# Replacements in a minibinder against thymidine kinase

Target, thymidine kinase: MSKIYYIYGVMNAGKSTELLQIDHNYLSNNMQTLLLKSSVDTRDSAVEIVSRLGLRKKALQLDDNTVDGIIEHIKQNNYACILIDESQFLSSNTIWKLSDVCDEYGVPMMFFGLKTDYMGHLFEGSKTLLEIADNYRELKTVCWCGKKATMILLEGENGQIVKFGNSIHLGDSEYHSVCRKHWKAGQVRPNH

Starting binder: MFRLSRAELRRGYRALARWARRQGLSPRQFRRLWRAFLREGRGSTYPEMFAWFFHEYERFAQQ

Folding the sequences together gives this model.
Amino acid sequence: MSKIYYIYGVMNAGKSTELLQIDHNYLSNNMQTLLLKSSVDTRDSAVEIVSRLGLRKKALQLDDNTVDGIIEHIKQNNYACILIDESQFLSSNTIWKLSDVCDEYGVPMMFFGLKTDYMGHLFEGSKTLLEIADNYRELKTVCWCGKKATMILLEGENGQIVKFGNSIHLGDSEYHSVCRKHWKAGQVRPNH
Amino acid sequence: MFRLSRAELRRGYRALARWARRQGLSPRQFRRLWRAFLREGRGSTYPEMFAWFFHEYERFAQQ
Repeated sequence: MSKIYYIYGVMNAGKSTELLQIDHNYLSNNMQTLLLKSSVDTRDSAVEIVSRLGLRKKALQLDDNTVDGIIEHIKQNNYACILIDESQFLSSNTIWKLSDVCDEYGVPMMFFGLKTDYMGHLFEGSKTLLEIADNYRELKTVCWCGKKATMILLEGENGQIVKFGNSIHLGDSEYHSVCRKHWKAGQVRPNH
Repeated sequence: MFRLSRAELRRGYRALARWARRQGLSPRQFRRLWRAFLREGRGSTYPEMFAWFFHEYERFAQQ
């Protein structure tokens, strides 16, 4: 039976690397996949999935404006699975529409993304996936202290920790994956 | 799709055995997973068989 998979992890847990490895595993066994990504630029239909190791592959932009066209594309092709990156940014509506396609056309759907933002709250897409996915898989990484990293801290310019506000993507901020203890403490590195 | 064909099962077994070695699984661990798939994956298509191994194997690999 075709399933909806939610693969989640903090920053640097290897989500895009895992996505691209699964794509490779399907292709090497003569099966096609469709690569999708949510991005901030809703007018750009061609985007890339990029791993931290420099692997990259073209994908289609997925959002409320493109989902109906993507669904028609899926119906006209025999994809082995659909791989979706940055799924935390998807609307509940987009995810539910894809779930209908999974059920009706028997195509597995694999959603990769963050679970919570730097303030510790669920993204909309993450909330919906926790509500409806058939399988949940956490990609694990470690806090600087050696324990499992489960939360994301935002370090702004001049090293201050930001726990409130909107997402800021100016390039001077740095995200750190930490355990809950060090998230609460605002501590992105060992004391000196 | 009610069942995978014998040819598909044989082809999938070989491909997924190679994948399992790359994941660091022993032959015994892979055979355990294969039996679990045969129980739980009834009615799977060929692509669904691969999805099961990629995402669900960890539940069984640690037994």

Every structure and outcome described here is a computer prediction, not a measurement.

1. Does the binder lose affinity with Arg18→Glu + Glu58→Gly? Arg18, in its first helix, only grazes target Asn29, while Glu58, in its third, forms a salt bridge with target Arg137. Result: No, predicted affinity rises, and this variant becomes the baseline, the design that further replacements are made on and compared with. Neither new residue keeps a steady target contact. Binder His55 gains target Asn135 but loses contact with Met110 and a hydrogen bond to Arg137, and binder Glu56 loses its salt bridge to target Lys3. These changes do not readily explain the gain.

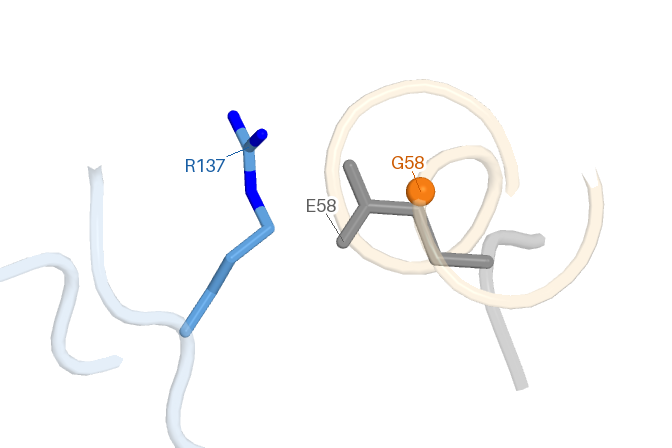
Glu58→Gly beside target Arg137, with the old side chain in gray, the new residue in orange and the target in blue. Throughout, dashed lines are the polar contacts of just the one model drawn; the text goes by what most predictions agree on, which may be fewer bonds.

2. How does Ala15→Thr + His55→Gln compare with the baseline? Ala15, in the first helix, brushes target Asn29. His55, in the third, rests against target Tyr5, Ile7, Asn135, Tyr136 and Arg137, and its backbone hydrogen-bonds to that arginine. Result: It probably performs far worse. No reliable bound arrangement emerges. Losing a ring from this broad patch is a plausible cause, though Thr15 may share the blame.

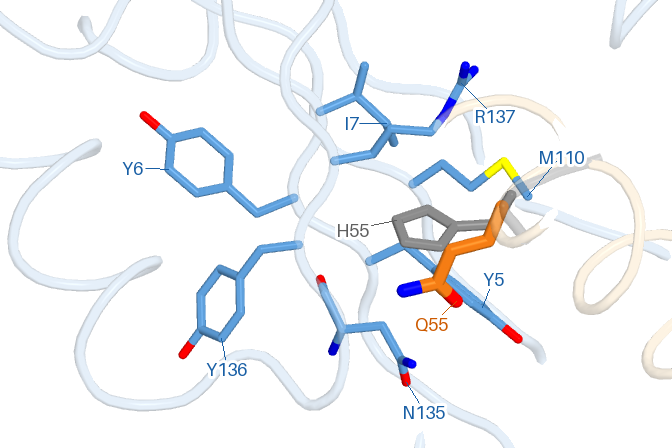
His55→Gln, overlaid on the earlier design's pose, near target Tyr5, Ile7 and Arg137.

3. What does Glu48→Pro + Tyr57→Phe do to binding? Both sit in the third helix, where Glu48 hydrogen-bonds to target Ser2 and touches Pro108, and Tyr57 just reaches target Arg137. Result: Predicted binding is severely impaired. The binder cannot be placed with confidence. Proline cannot make glutamate's side-chain hydrogen bonds and may distort the helix, but its effect is not separated from that of Phe57.

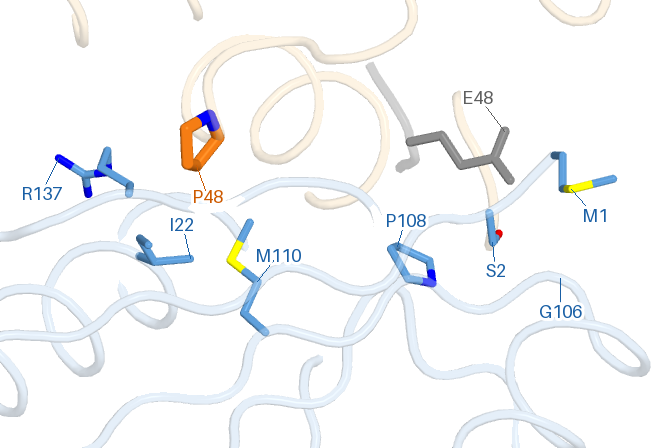
Glu48→Pro, overlaid on the earlier design's pose, near target Met1, Ser2 and Pro108.

4. Is affinity lost with Ala15→Glu + Tyr46→Phe + Gln62→Phe? Ala15 lightly touches target Asn29, Tyr46 in the third helix leans on target Met31, and Gln62 in the tail has no steady partner. Result: Yes, predicted affinity falls sharply. The complex is too uncertain to interpret, so the added charge, the missing hydroxyl and the more hydrophobic tail all remain possible causes.

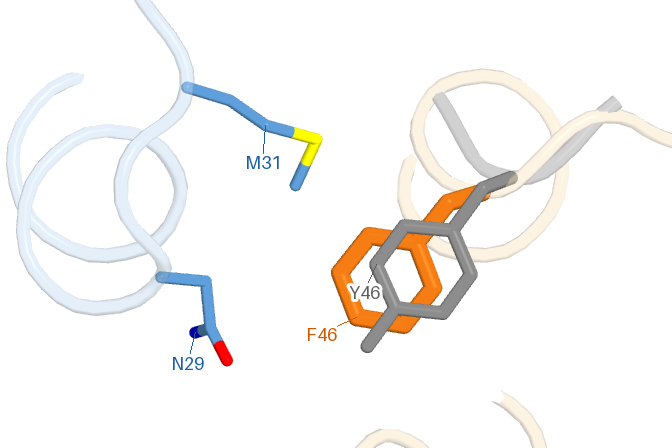
Tyr46→Phe beside target Asn29 and Met31.

5. How does Phe50→Val + Ala51→Trp fare against the baseline? In the third helix, Phe50 covers target Tyr26, Asn29 and Met31. Ala51 sits against target Tyr5 and Pro108, with its backbone hydrogen-bonded to target Tyr26. Result: It probably falls far short. No dependable pose is found. Valine may be too short to cover the same surface, and tryptophan too large for the space that alanine occupies.

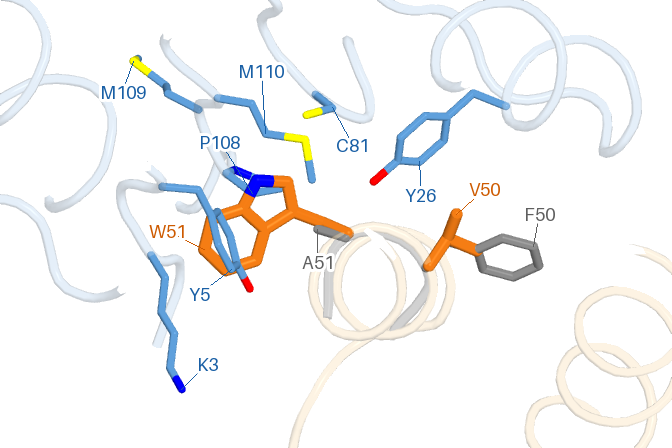
Phe50→Val + Ala51→Trp, overlaid on the earlier design's pose, near target Tyr5, Tyr26 and Pro108.

6. What happens to binding with Tyr46→Leu + His55→Trp? Tyr46 contacts target Met31, and His55 occupies the target patch around Tyr5, Ile7 and Arg137. Result: Modelled binding weakens. Leu46 still meets Met31, and Trp55 keeps histidine's packing partners but loses the backbone hydrogen bond to Arg137. The larger ring may fit awkwardly, or leucine may cover the methionine less well than an aromatic ring does.

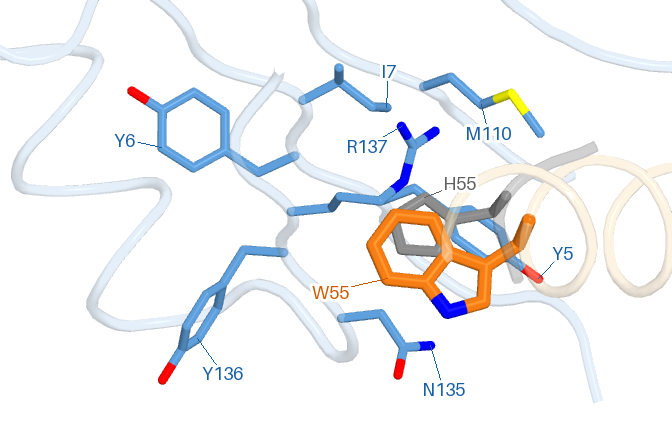
His55→Trp among target Tyr5, Ile7, Asn135 and Arg137.

7. Does Met1→Arg + Phe54→Tyr cost the binder affinity? Its Met1 makes no lasting target contact, while Phe54, in the third helix, lies against target Ile22, Asn25 and Tyr26. Result: No, computed affinity improves, and both replacements enter the baseline. Arg1 also lacks a steady partner, and Tyr54 keeps the same neighbors. A ring with a hydroxyl may suit this partly polar target helix, although the contacts do not show which replacement helps.

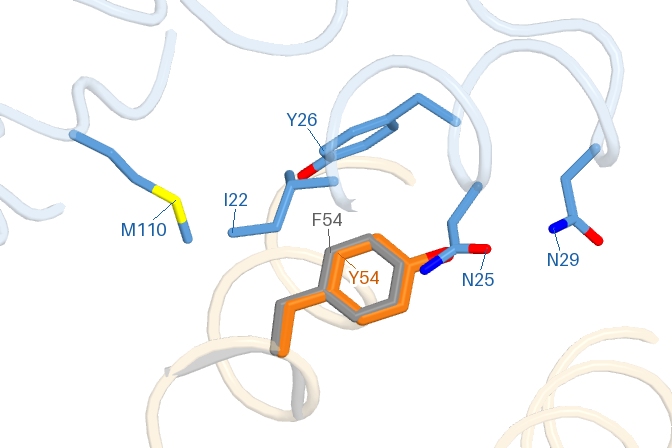
Phe54→Tyr beside target Ile22, Asn25 and Tyr26.

8. How does Phe50→Val + Ala51→Phe + His55→Tyr measure up to the baseline? Phe50 rests on target Tyr26, Asn29 and Met31, Ala51 on target Tyr5 and Pro108, and His55 on the patch around target Ile7. Result: It probably does much worse. The binder's placement becomes uncertain. As in round 5, position 50 shrinks while position 51 grows, which may leave a gap next to a clash. The effect of Tyr55 cannot be judged separately.

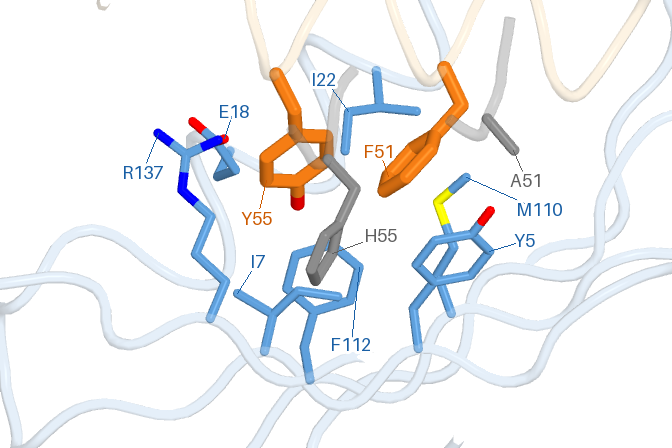
Ala51→Phe + His55→Tyr near target Tyr5, Ile7, Met110 and Arg137.

9. What effect does Ser44→Asn have on binding? Ser44 lies in the loop before the third helix and has no steady contact with the target. Result: Binding is predicted to weaken. Asn44 finds no partner either, yet binder His55 loses its backbone hydrogen bond to target Arg137. The loop may help position the helix that follows it.

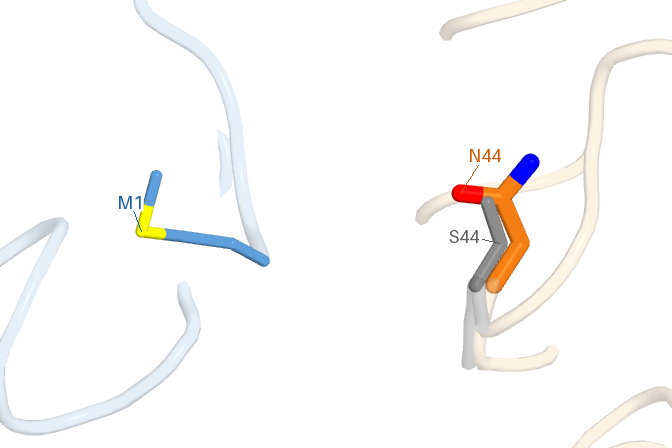
Ser44→Asn with target Met1.

10. Does the His55→Phe variant lose affinity? His55 touches target Tyr5, Ile7 and the stretch from Asn135 to Arg137. Result: No, predicted affinity is about the same, and the baseline keeps histidine. Phe55 meets the same residues, though its backbone hydrogen bond to Arg137 is absent, as is the bond from binder Glu56 to target Asn135. This suggests that a flat ring matters more here than histidine's polar nitrogens.

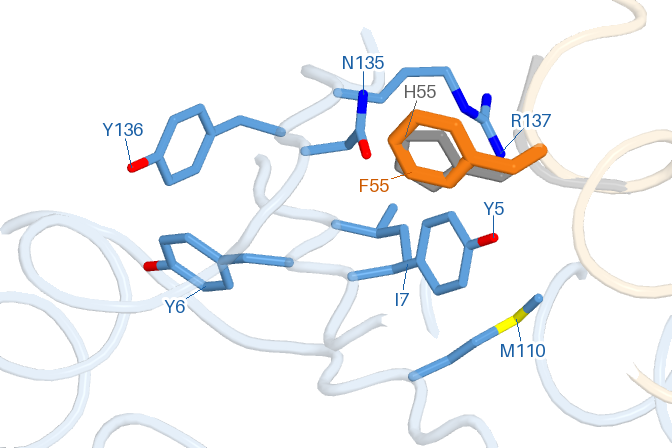
His55→Phe among target Tyr5, Ile7, Asn135 and Arg137.

11. Where does Trp19→Phe + Phe50→Tyr + His55→Phe stand relative to the baseline? Trp19, in the first helix, skims target Asn25. Phe50 contacts target Tyr26, Asn29 and Met31, and His55 the patch around target Ile7. Result: It probably outperforms the baseline, and all three replacements are kept. Phe19 settles against Asn25, Tyr50 retains its partners, and Phe55 adds target Met110. Binder Glu48 switches its hydrogen bonds from target Ser2 to Tyr5 and the Lys3 backbone, while binder Arg59 meets target Arg137. Since Phe55 alone is neutral, the gain likely involves Phe19, Tyr50 or the combination.

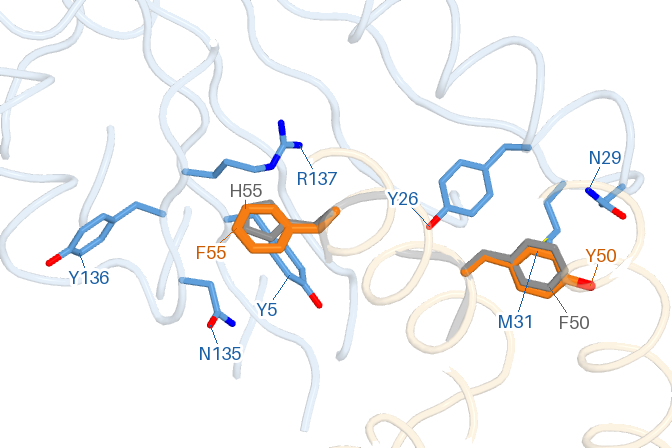
Phe50→Tyr + His55→Phe near target Tyr5, Tyr26, Met31 and Arg137.

12. What does Gly43→Asp + Gly58→Asp do to binding? Gly43, in a loop, shares a backbone-to-backbone hydrogen bond with target Met1, and Gly58 grazes target Arg137. Result: It greatly impairs predicted binding. Asp43 hardly reaches Met1, and Asp58 forms no salt bridge with Arg137. Binder Tyr54 loses a hydrogen bond to the target Asn25 backbone, and binder Arg59 and Gln62 lose their contacts with target Arg137 and Leu139, respectively. The loop may need glycine's flexibility, or aspartate may destabilize the helix at 58.

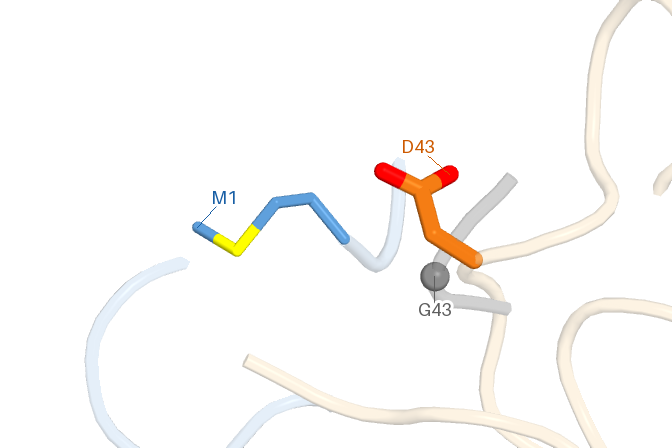
Gly43→Asp beside target Met1.

13. Does affinity drop with Tyr50→Asp + Ala51→Arg? Tyr50 spans target Tyr26, Asn29 and Met31, and Ala51 tucks against target Tyr5 and Pro108. Result: Yes, a large loss is predicted. No trustworthy complex emerges. Both replacements put charges into a largely hydrophobic part of the interface, where shedding their surrounding water is likely costly, and arginine may also be too bulky.

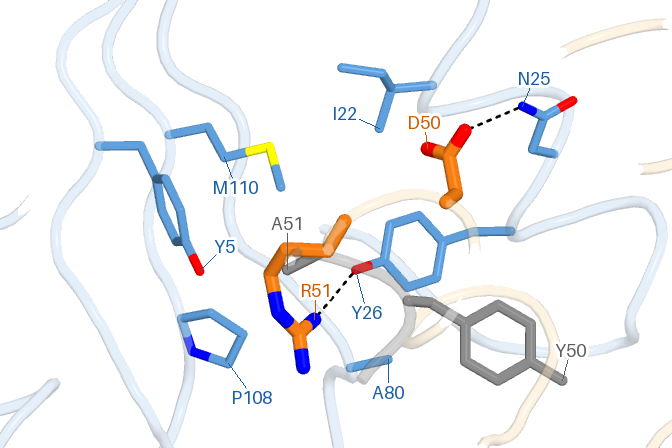
Tyr50→Asp + Ala51→Arg near target Tyr5, Tyr26 and Pro108.

14. How does Trp52→Gln + Gln62→Met compare with the baseline? Trp52, in the third helix, brushes target Lys3 and Tyr5, and Gln62 now rests on target Leu139 and Lys140. Result: It probably underperforms. Yet Gln52 hydrogen-bonds to Lys3 and Tyr5, and Met62 extends its reach to target Arg137 and Glu138. Binder Glu48 trades its bond to target Tyr5 for bonds to Ser2, and binder Tyr54 loses its bond to target Asn25. The contacts give no clear explanation, though tryptophan may support the binder's own fold.

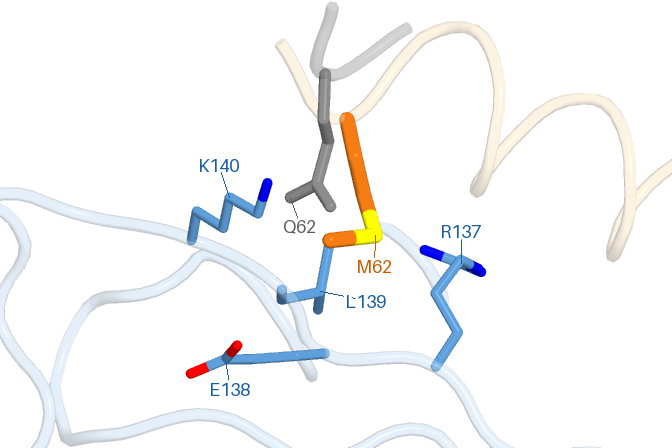
Gln62→Met beside target Arg137, Glu138, Leu139 and Lys140.

15. How does binding respond to Tyr46→Arg + Tyr50→Arg + Phe55→Trp? Both tyrosines touch target Met31, Tyr50 also meets target Tyr26 and Asn29, and Phe55 covers the patch around target Ile7 and Met110. Result: Binding is expected to be much weaker. The pose is too doubtful to read contacts from. Flexible, charged arginines are probably poor substitutes for rings around Met31, and tryptophan may crowd position 55.

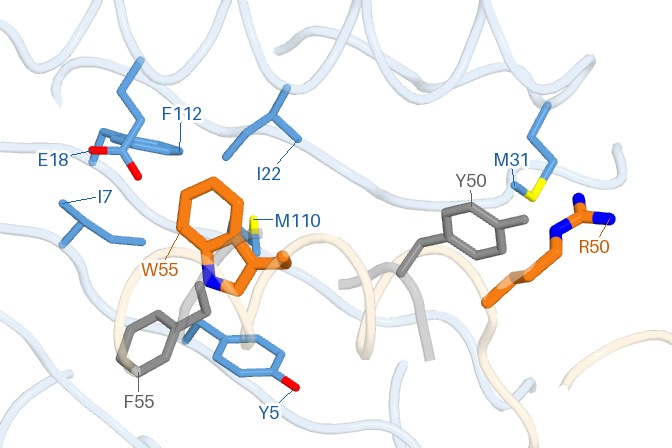
Tyr50→Arg + Phe55→Trp, overlaid on the earlier design's pose, near target Tyr5, Ile7 and Met31.

16. Does the Gly58→Thr variant lose affinity? Gly58, late in the third helix, makes only glancing contact with target Arg137. Result: No, it gains predicted affinity and becomes the baseline. Thr58 now lies against Arg137, while binder Arg59 loses that contact. Binder Glu48 returns from target Lys3 and Tyr5 to Ser2 and Pro108. A small, uncharged side chain may give the arginine a surface to rest on while making the helix less flexible than glycine does.

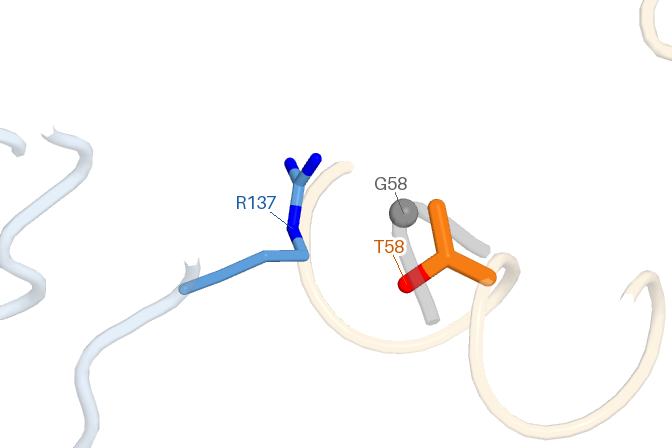
Gly58→Thr beside target Arg137, with the old binder overlaid on the new pose.

17. How does Pro47→Asp fare against the baseline? Pro47, near the start of the third helix, touches target Met31 and Ala80, and its backbone hydrogen-bonds to target Tyr26. Result: It probably does worse. Asp47 still meets Met31 and Ala80 but loses the hydrogen bond, while binder Tyr54 gains one to target Asn29. Proline's rigid, nonpolar ring likely suits these hydrophobic neighbors better than a carboxylate does.

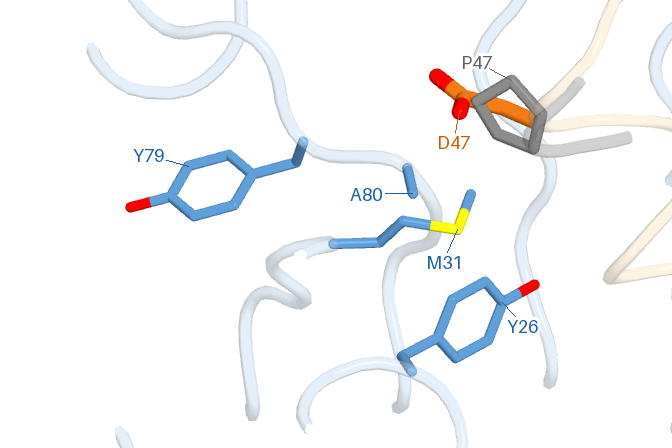
Pro47→Asp near target Tyr26, Met31 and Ala80.

18. What does Arg1→Asp + Ala15→Arg do to binding? Arg1 has no steady target partner, and Ala15 just reaches target Asn29. Result: Predicted binding is essentially unchanged, and neither replacement is kept. Asp1 makes no lasting contact, Arg15 lies against Asn29, and binder Tyr54 gains a hydrogen bond to that same asparagine. Extra contacts at the rim apparently need not improve a design.

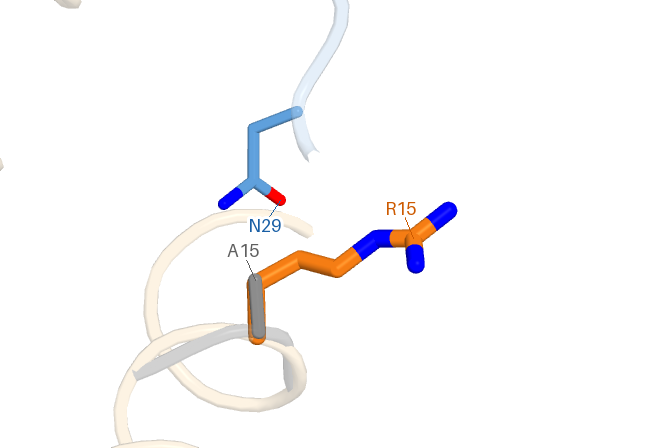
Ala15→Arg beside target Asn29.

The best design overall comes from round 16 and carries Met1→Arg + Arg18→Glu + Trp19→Phe + Phe50→Tyr + Phe54→Tyr + His55→Phe + Glu58→Thr. It is predicted to bind far better than the starting binder, and its interface is modelled with confidence.

Final binder: RFRLSRAELRRGYRALAEFARRQGLSPRQFRRLWRAFLREGRGSTYPEMYAWFYFEYTRFAQQ

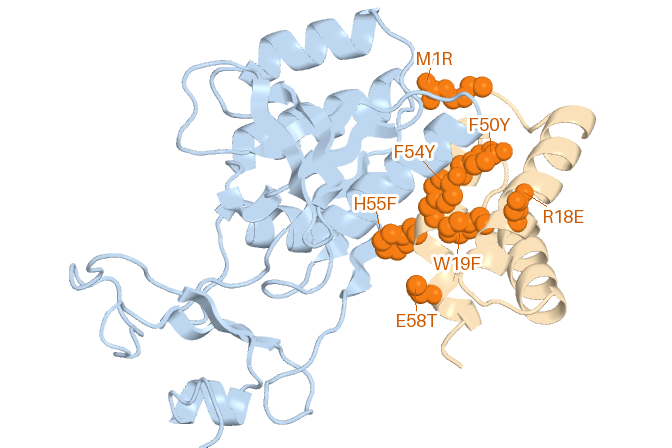
The final complex, with the target in pale blue, the binder in pale orange and the side chains that differ from the start as orange spheres.

For this target, the predictions favor an interface carried by the binder's third helix, with aromatic rings at four positions. Tyr46 and Tyr50 cover target Met31, Tyr50 and Tyr54 meet the target helix around Tyr26, and Phe55 lies on the target strands bearing Tyr5, Ile7 and Arg137. Histidine serves about as well at 55 in the direct comparison. Between the rings, the favored residues are compact and nonpolar: proline at 47 and alanine at 51, both with backbones hydrogen-bonded to target Tyr26. Polar residues suit the edges, where binder Arg22, Glu48 and Glu56 hydrogen-bond to target Asn25, Ser2 and Asn135, respectively, and binder Thr58 rests on target Arg137.

The predictions disfavor aspartate at binder position 47 and asparagine at 44, each tested alone. On the less direct evidence of combined replacements, they also argue against bulk at 51, small or charged residues at 50, glutamine or tryptophan at 55, proline at 48, aspartate at 43 or 58, and giving up Tyr46 or Trp52.